# Exploring a minibinder's interface with a cellulose binding domain-containing protein

The target is a cellulose binding domain-containing protein from Micromonospora.

Target sequence: MNVLAPGGHRGLGVLGPPRRSPSPPASTCALRFSKDTDWGNGYVATVEIVNTGASALDGWTLTWTWPTGWQQVSSGWSANWSQVGTEVRVTSTPDNRRLAAGGGSTSAGFVGTYSGPNVLPGAFRLNGTVCTTR

Starting binder: SKELEREYKKFKKLAEELKKYKDKYLEKLVKKLEKAVYIFLDLAKQDPNEEKFAIDQIEGISEYIEKQIKKAQ

Here is the predicted structure of the unmutated complex.
């Protein structure tokens, strides 16, 4: 039970209303990772990239790090795909480089393979910024 | 190789069987799986050391289609 103490705030367990911290800055991107089909040692997936920020993007790079050494992007489309070690890099094409502010989006797909647990990445970054995941 | 060609033919037969249901979802599924199979065929053609891996992937895709056919029946 939170009870507002007159002039008090230190040293006792009686608290007034919680003080509101400034909200953290809103994320500027969202990433949906959807595994469309999985046949047990490989899969087709789609990544949807959404610009939720206030500025339009002209050119984007999506990156993530696989948690395991056996997860591979075999090939992908609608973007330029590469992987070095566990780091995946997905870059825009002339046709999809423009993402409008406030919800502009694009999708790209790929075939992935795995020989152990197929674990989702812990974070996705768009132009270096961590995205929320949907 | 003869094994790769047999696995591809098995996939094609199963994919055609699944297409006979005229289901919009299944047709999209087959197109995605065909794209994956062609990726693995290219891998095997470009690098003989990857042929076993490609065959294993195509086998997995064919087994997946067999399950989809059973569900559709």
């Amino acid at each position: 039970m939170n009870v507002l103490a007159p002039g008090g705030h230190r040293g006792l367990g009686v608290l007034g209303p919680p003080r509101r911290s400034p909200s953290p800055p809103a994320s500027t991107c969202a990433l949906r990772f959807s595994k469309d089909t999985d046949w047990g040692n490989g899969y087709v997936a789609t990544v949807e990239i959404v610009n939720t920020g206030a500025s339009a993007l002209d050119g984007w790079t999506l990156t993530w790090t696989w948690p395991t050494g056996w997860q591979q992007v075999s090939s992908g489309w609608s973007a330029n795909w590469s992987q070095v070690g566990t780091e995946v890099r997905v870059t825009s094409t002339p046709d999809n480089r423009r993402l409008a502010a406030g919800g502009g989006s694009t999708s790209a797909g790929f075939v992935g393979t795995y020989s152990g647990p197929n674990v989702l990445p812990g974070a996705f970054r768009l132009n270096g910024t961590v995205c929320t995941t949907r | 190789s003869k094994e790769l060609e047999r696995e591809y033919k098995k996939f094609k037969k199963l994919a055609e069987e699944l297409k006979k249901y005229k289901d919009k979802y299944l047709e999209k599924l087959v197109k995605k799986l065909e794209k994956a199979v062609y990726i693995f065929l290219d891998l095997a053609k470009q690098d003989p050391n990857e042929e076993k891996f490609a065959i294993d992937q195509i086998e997995g895709i064919s087994e997946y289609i067999e399950k989809q056919i059973k569900k559709a029946q």

Every structure and outcome here is computed; none comes from a measurement.

## Helix 2 and its neighbours

Binder K35 rests against target W77, and binder I39 against target S75 and V111. Does replacing K with F at position 35 and I with V at position 39 make the binder less effective? Yes, it is predicted to be less effective. F35 keeps the W77 contact, while V39 touches target S74 and S75 but misses V111. Valine's shorter reach may matter, though either replacement could be responsible. The starting sequence remains the working design, the best so far and the basis for the next trial.

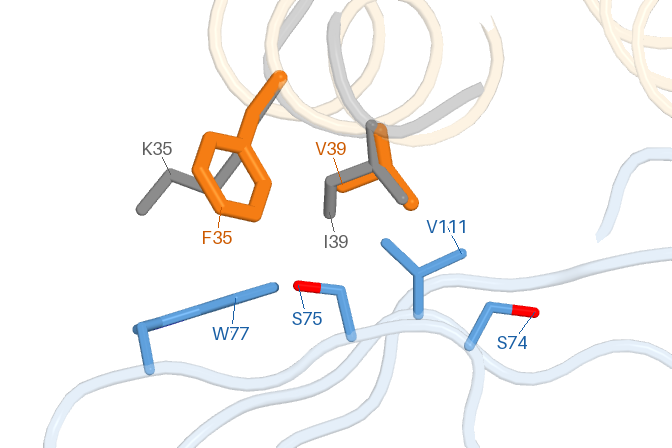
K to F at position 35 and I to V at position 39, with old side chains gray, new ones orange, and target S74, S75, W77 and V111 blue. Each close-up shows one of several predicted models, with close polar atoms joined by dashes; the description keeps to bonds found in a majority of the models.

Binder F40 lies against target W39, V111 and T113, while binder Q57 touches T113 and hydrogen-bonds to target W39 and the N41 backbone. Do F to I at position 40 and Q to K at position 57 make a better binder? No, a far worse one, by prediction. The binder sits differently: I40 only grazes target T37, and K57 forms a salt bridge with target D36 and meets V44 and W77. Together, the original residues probably help set the binder's orientation.

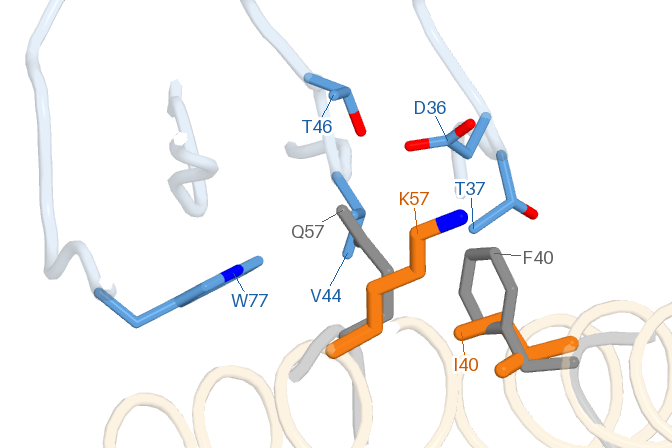
F to I at position 40 and Q to K at position 57 near target D36, T37, V44 and W77, with the old binder overlaid on the new pose.

Binder L33 leans on target W39. Suppose L to Y at position 33 is introduced: what happens to binding? It is expected to weaken greatly. The variant has no reliable placement on the target, so contacts cannot explain the loss, but a bulky, polar-tipped ring may not fit here.

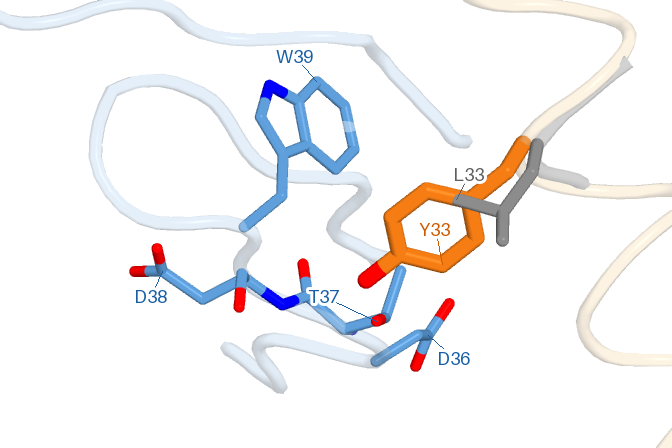
L to Y at position 33, overlaid on the earlier pose, near target D36, T37, D38 and W39.

Binder L29 touches target T37, while binder K32 touches target V44 and forms a salt bridge with D36. You are considering ordering L to T at position 29 with K to Y at position 32: does it bind better or worse? Better; predicted binding improves, and both replacements enter the working design. Y32 lies against D36 and V44, T29 scarcely reaches T37, and binder L33 gains contact with T37. A broad ring may be worth more than an exposed salt bridge, although this trial cannot divide the credit.

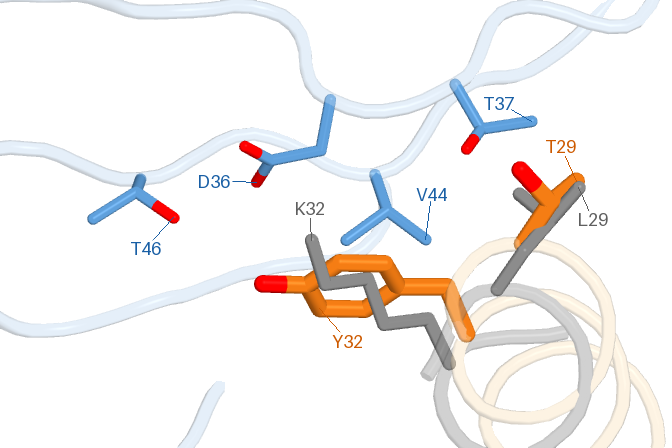
L to T at position 29 and K to Y at position 32, near target D36, T37, V44 and T46.

## Around target W39 and T113

Binder F40 spans target W39, V111 and T113. Does F to M at position 40 render the binder less effective? Yes, computed binding is weaker. M40 merely brushes target S74, V111 and T113. Methionine is hydrophobic too, so the position seems to need phenylalanine's broad, rigid shape as well.

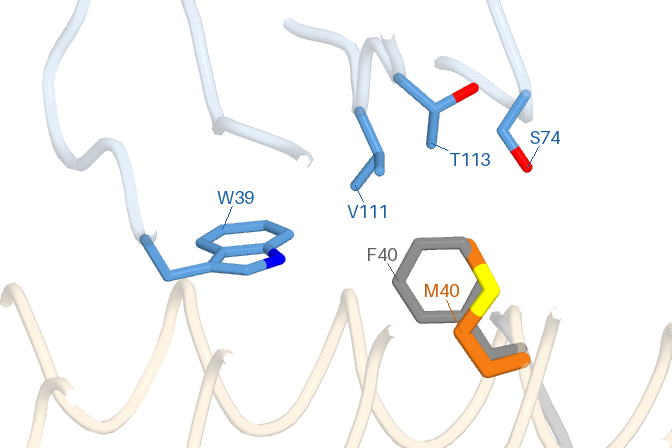
F to M at position 40, near target W39, S74, V111 and T113.

On helix 3, binder I61 presses against target W39. Does I to A at position 61 improve the binder? No, the prediction is much worse. A61 hardly reaches the tryptophan, suggesting that isoleucine supplies well-fitted nonpolar bulk that a methyl group cannot.

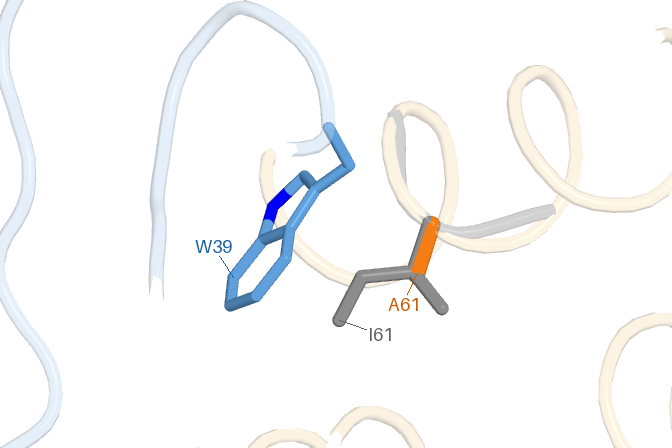
I to A at position 61, beside target W39.

Binder F53, also on helix 3, touches target T113. What happens if F to Y at position 53 is introduced? Modelled binding falls sharply. Y53 keeps the contact and adds a hydrogen bond to T113, so the contacts do not explain the result. Perhaps taking the hydroxyl out of water costs more than the bond repays.

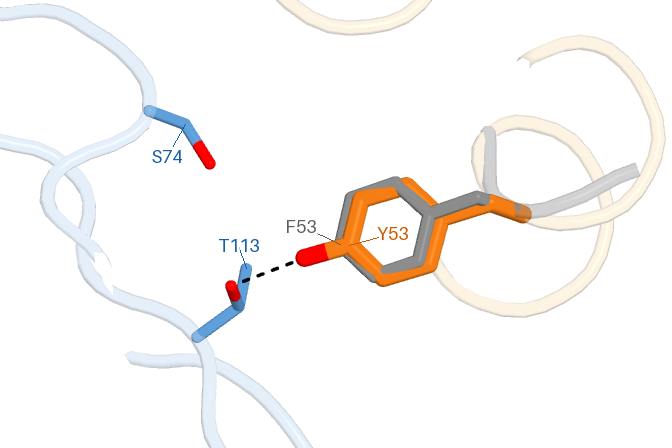
F to Y at position 53, near target S74 and T113.

Binder G60 skims target W39 and N41, next to binder I61 on W39. Would a variant with G to Y at position 60 and I to L at position 61 bind better or worse? Far worse, according to the prediction. No dependable bound arrangement emerges. Tyrosine may crowd the space glycine leaves open, but leucine's different branching could also contribute.

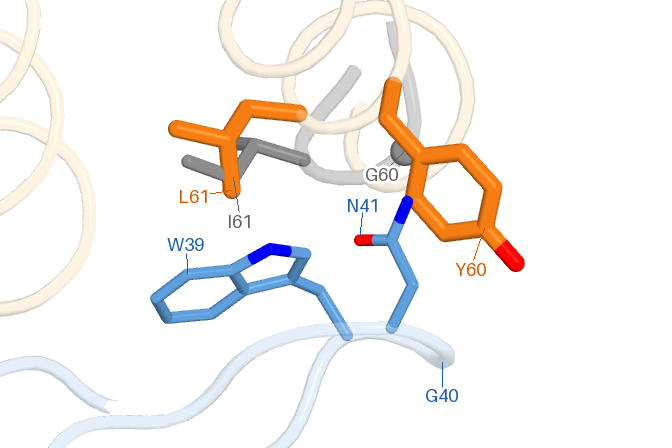
G to Y at position 60 and I to L at position 61, near target W39, G40 and N41.

In the working design, L33 contacts target T37 and W39. Does L to H at position 33 make the binder less effective? Yes, it is predicted to be much less effective. H33 retains both contacts and hydrogen-bonds to T37. As with tyrosine, a ring bearing polar atoms seems a poor substitute for leucine here.

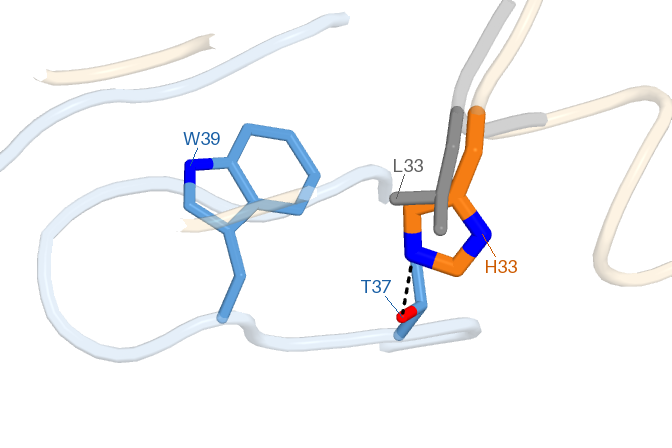
L to H at position 33, beside target T37 and W39.

Binder Y32 covers target D36 and V44, and binder F40 covers target W39, V111 and T113. Do Y to L at position 32 and F to S at position 40 give a better binder? No, computed binding is far poorer. L32 keeps the same partners and binder Q57 gains a hydrogen bond to target N41, but S40 makes no lasting contact. Losing phenylalanine is the likelier cause, though this trial does not isolate it.

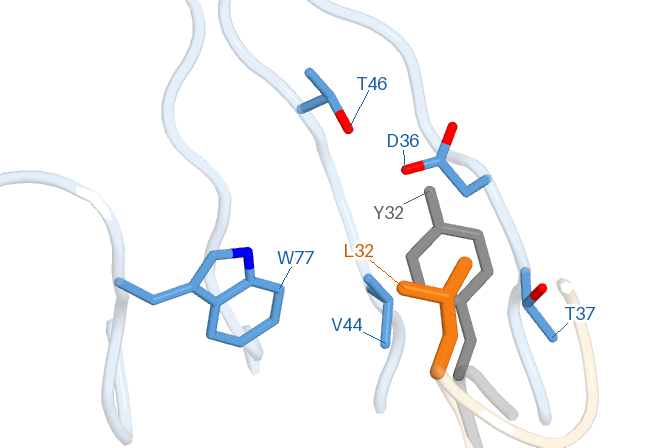
Y to L at position 32, near target D36, T37, V44, T46 and W77.

Suppose I to H at position 61 changes the binder's helix 3 contact with target W39: how does binding respond? It is expected to drop steeply. The binder cannot be placed with confidence. Taken with alanine, this suggests that both shape and nonpolar character matter here.

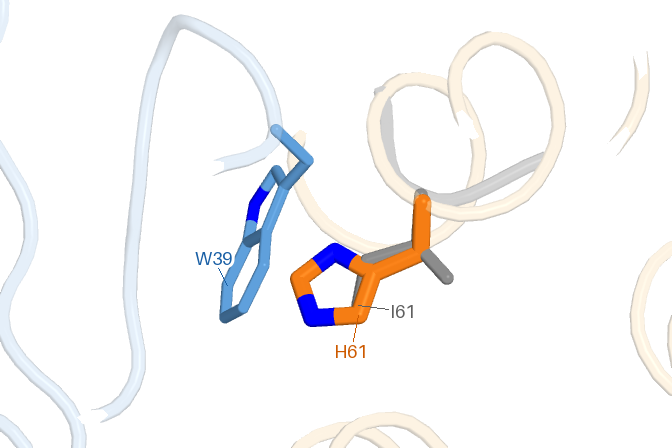
I to H at position 61, overlaid on the earlier pose, beside target W39.

Binder K35 touches target W77, and binder A36 nestles against target W39 and V111. If you order K to F at position 35 with A to L at position 36, should you expect better or worse binding? Much worse, by prediction. The binder shifts, leaving F35 without steady contact and L36 against target S75 and V111. Leucine may be too large, although F35 has also appeared in another weakened variant.

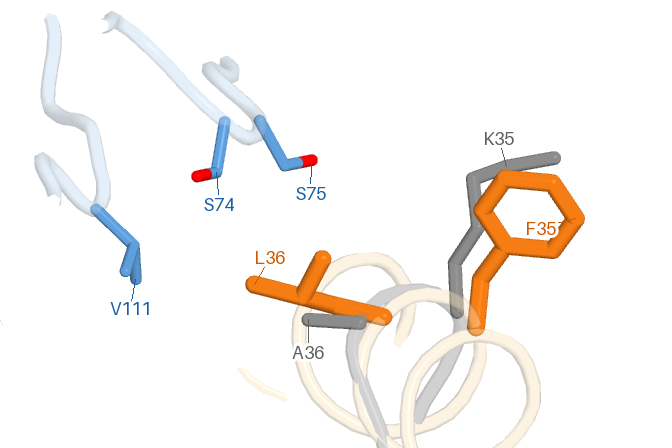
K to F at position 35 and A to L at position 36 near target S74, S75 and V111, with the old binder overlaid on the new pose.

## Along target T37

Binder L33 touches target T37 and W39, while binder Q57 hydrogen-bonds to target W39 and the N41 backbone. Do L to Y at position 33 and Q to H at position 57 render the binder less effective? Yes, modelled binding is far weaker. H57 hydrogen-bonds to W39 and N41, and Y33 to T37, but Y33 leaves W39. Binder A36 also loses target V111, and binder Y64 loses T37. Tyrosine at 33 is damaging alone and could account for this.

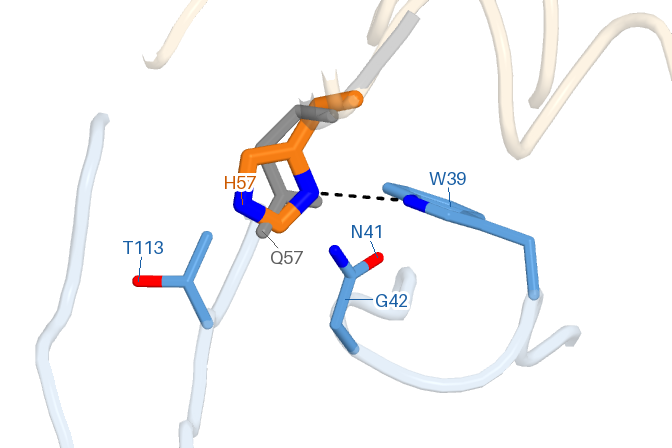
Q to H at position 57, near target W39, N41, G42 and T113.

Binder Y64, on helix 3, rests on target T37 and W39. Does Y to H at position 64 make a better binder? Yes, it is predicted to, and H64 joins the working design. It stays against W39 and hydrogen-bonds to T37, a bond that Y64 makes in the starting design but has since lost. The smaller ring may position its polar group more comfortably.

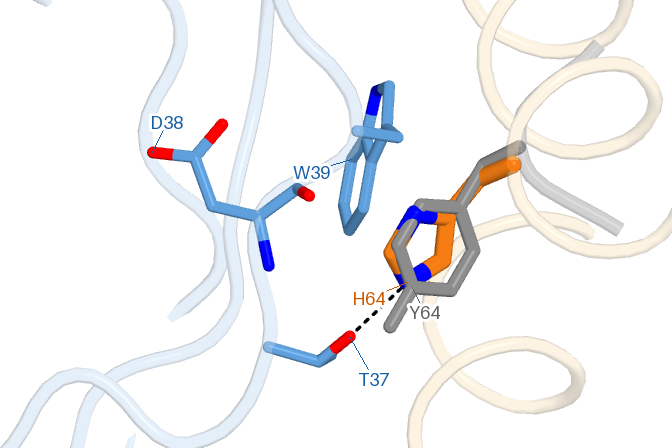
Y to H at position 64, near target T37, D38 and W39.

Binder K28, on helix 2, has no regular target partner, while binder H64 engages target T37 and W39. What happens with K to R at position 28 and H to Y at position 64? Binding is expected to weaken. R28 forms a salt bridge with target D36 and binder Y32 reaches target W77, but Y64 lacks the T37 hydrogen bond. Undoing the histidine replacement probably outweighs any gain.

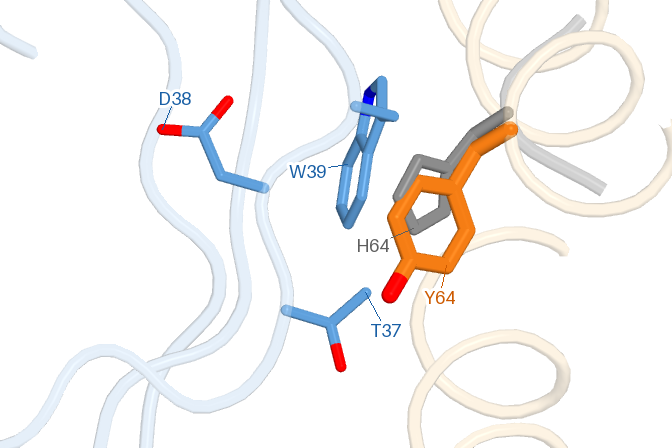
H to Y at position 64, near target T37, D38 and W39.

## Target V111 and the N41 loop

Binder F40 meets target W39, V111 and T113, whereas binder D56 now only grazes target N41. Would F to N at position 40 with D to M at position 56 bind better or worse than the working design? Worse; predicted binding drops greatly. M56 still grazes N41, and N40 holds no contact. Binder Q57 loses T113 but gains a hydrogen bond to N41, and binder Y32 reaches target W77. The missing ring is the main suspect.

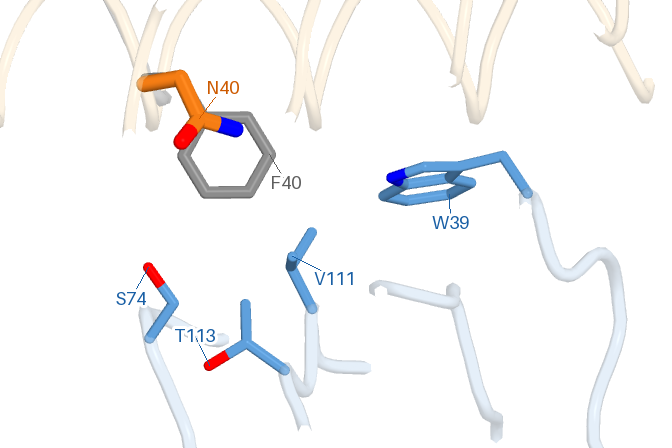
F to N at position 40, near target W39, S74, V111 and T113.

Binder A36 tucks its methyl group against target W39 and V111. Does A to F at position 36 make the binder less effective? Yes, dramatically so in the prediction. Its placement becomes uncertain. Together with the leucine trial, this suggests that helix 2 approaches too closely here for a large side chain.

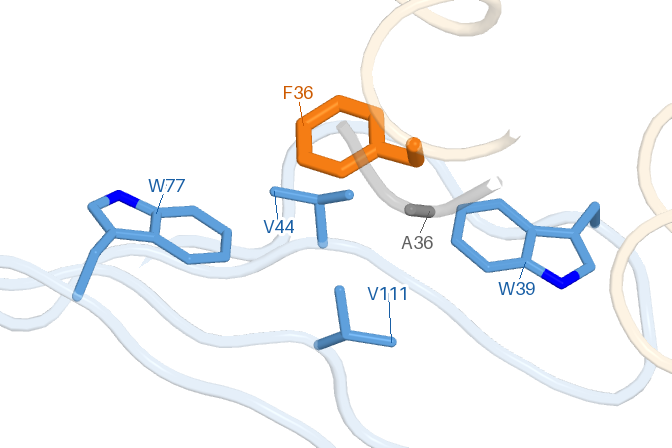
A to F at position 36, near target W39, V44, W77 and V111.

Does F to N at position 40 alone, replacing the ring against target W39, V111 and T113, make a better binder? No, the computed result is far worse. N40 again finds no steady partner. Binder Y32 gains target W77, but binder A36 loses V111 and binder Q57 loses T113, so phenylalanine appears to help seat its neighbours too.

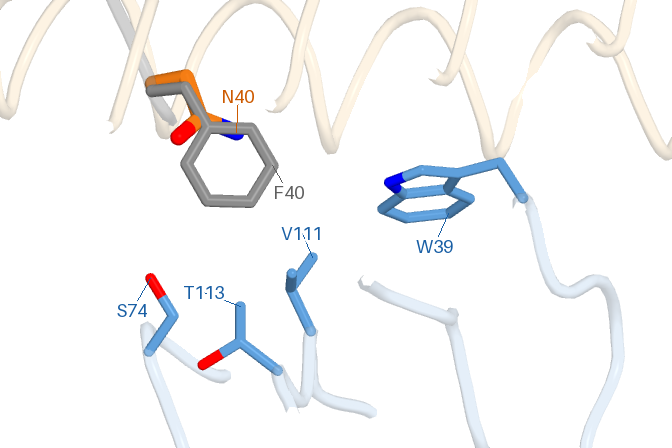
F to N at position 40, with target W39, S74, V111 and T113.

Binder F53 touches target T113, and binder G60 lightly brushes target W39 and N41. Suppose F to L at position 53 and G to D at position 60 are introduced: what follows? Little change is predicted, and the working design stays as it is. L53 loses contact and binder H64 loses its hydrogen bond to target T37. Meanwhile, binder D60 and Q57 gain hydrogen bonds to N41, and binder L43 meets target S74. Gains and losses may cancel.

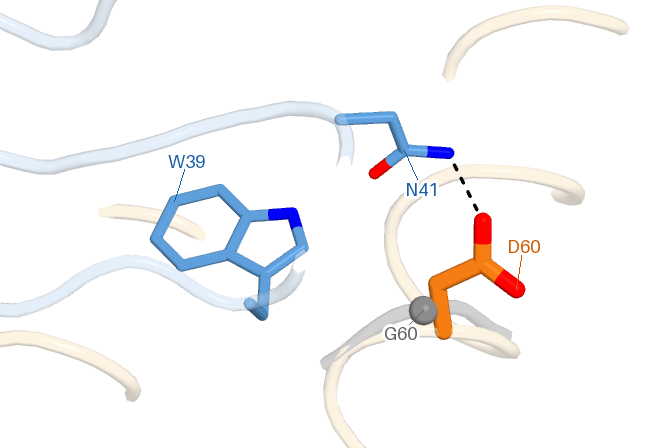
G to D at position 60, beside target W39 and N41.

## What this target wants from a binder

The best design carries L to T at position 29, K to Y at position 32 and Y to H at position 64. Its interface is confidently modelled, and it is predicted to bind better than the start.

Final binder: SKELEREYKKFKKLAEELKKYKDKYLEKTVKYLEKAVYIFLDLAKQDPNEEKFAIDQIEGISEHIEKQIKKAQ

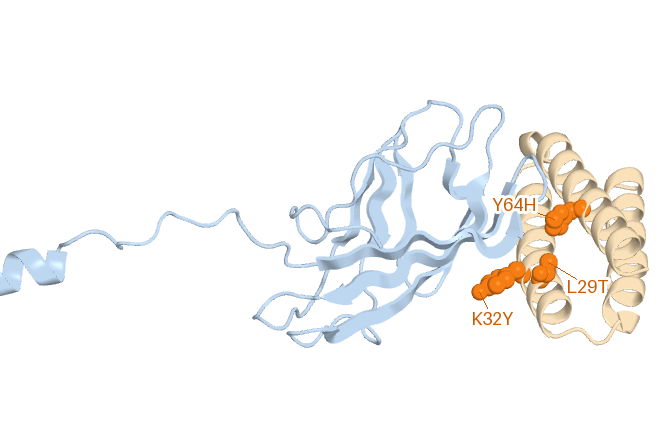
The final complex, with the target pale blue, the binder pale orange and side chains that differ from the start as orange spheres.

The predictions favor a close nonpolar fit around target W39: leucine at binder position 33, a small alanine at 36, phenylalanine at 40 and isoleucine at 61. Binder Q57 adds hydrogen bonds to the target's W39 and N41 loop, while binder K35 and I39 cover target W77, though none of these three is tested alone.

At the edge, they favor histidine at binder position 64, facing target T37, and the pairing of binder T29 with Y32, whose ring covers target D36 and V44. They disfavor bulk at binder position 36, polar rings at 33 or 61, smaller side chains at 40 or 61, and tyrosine at 53. An added hydrogen bond or salt bridge does not by itself mean better predicted binding, especially when the fit around target W39 is disturbed.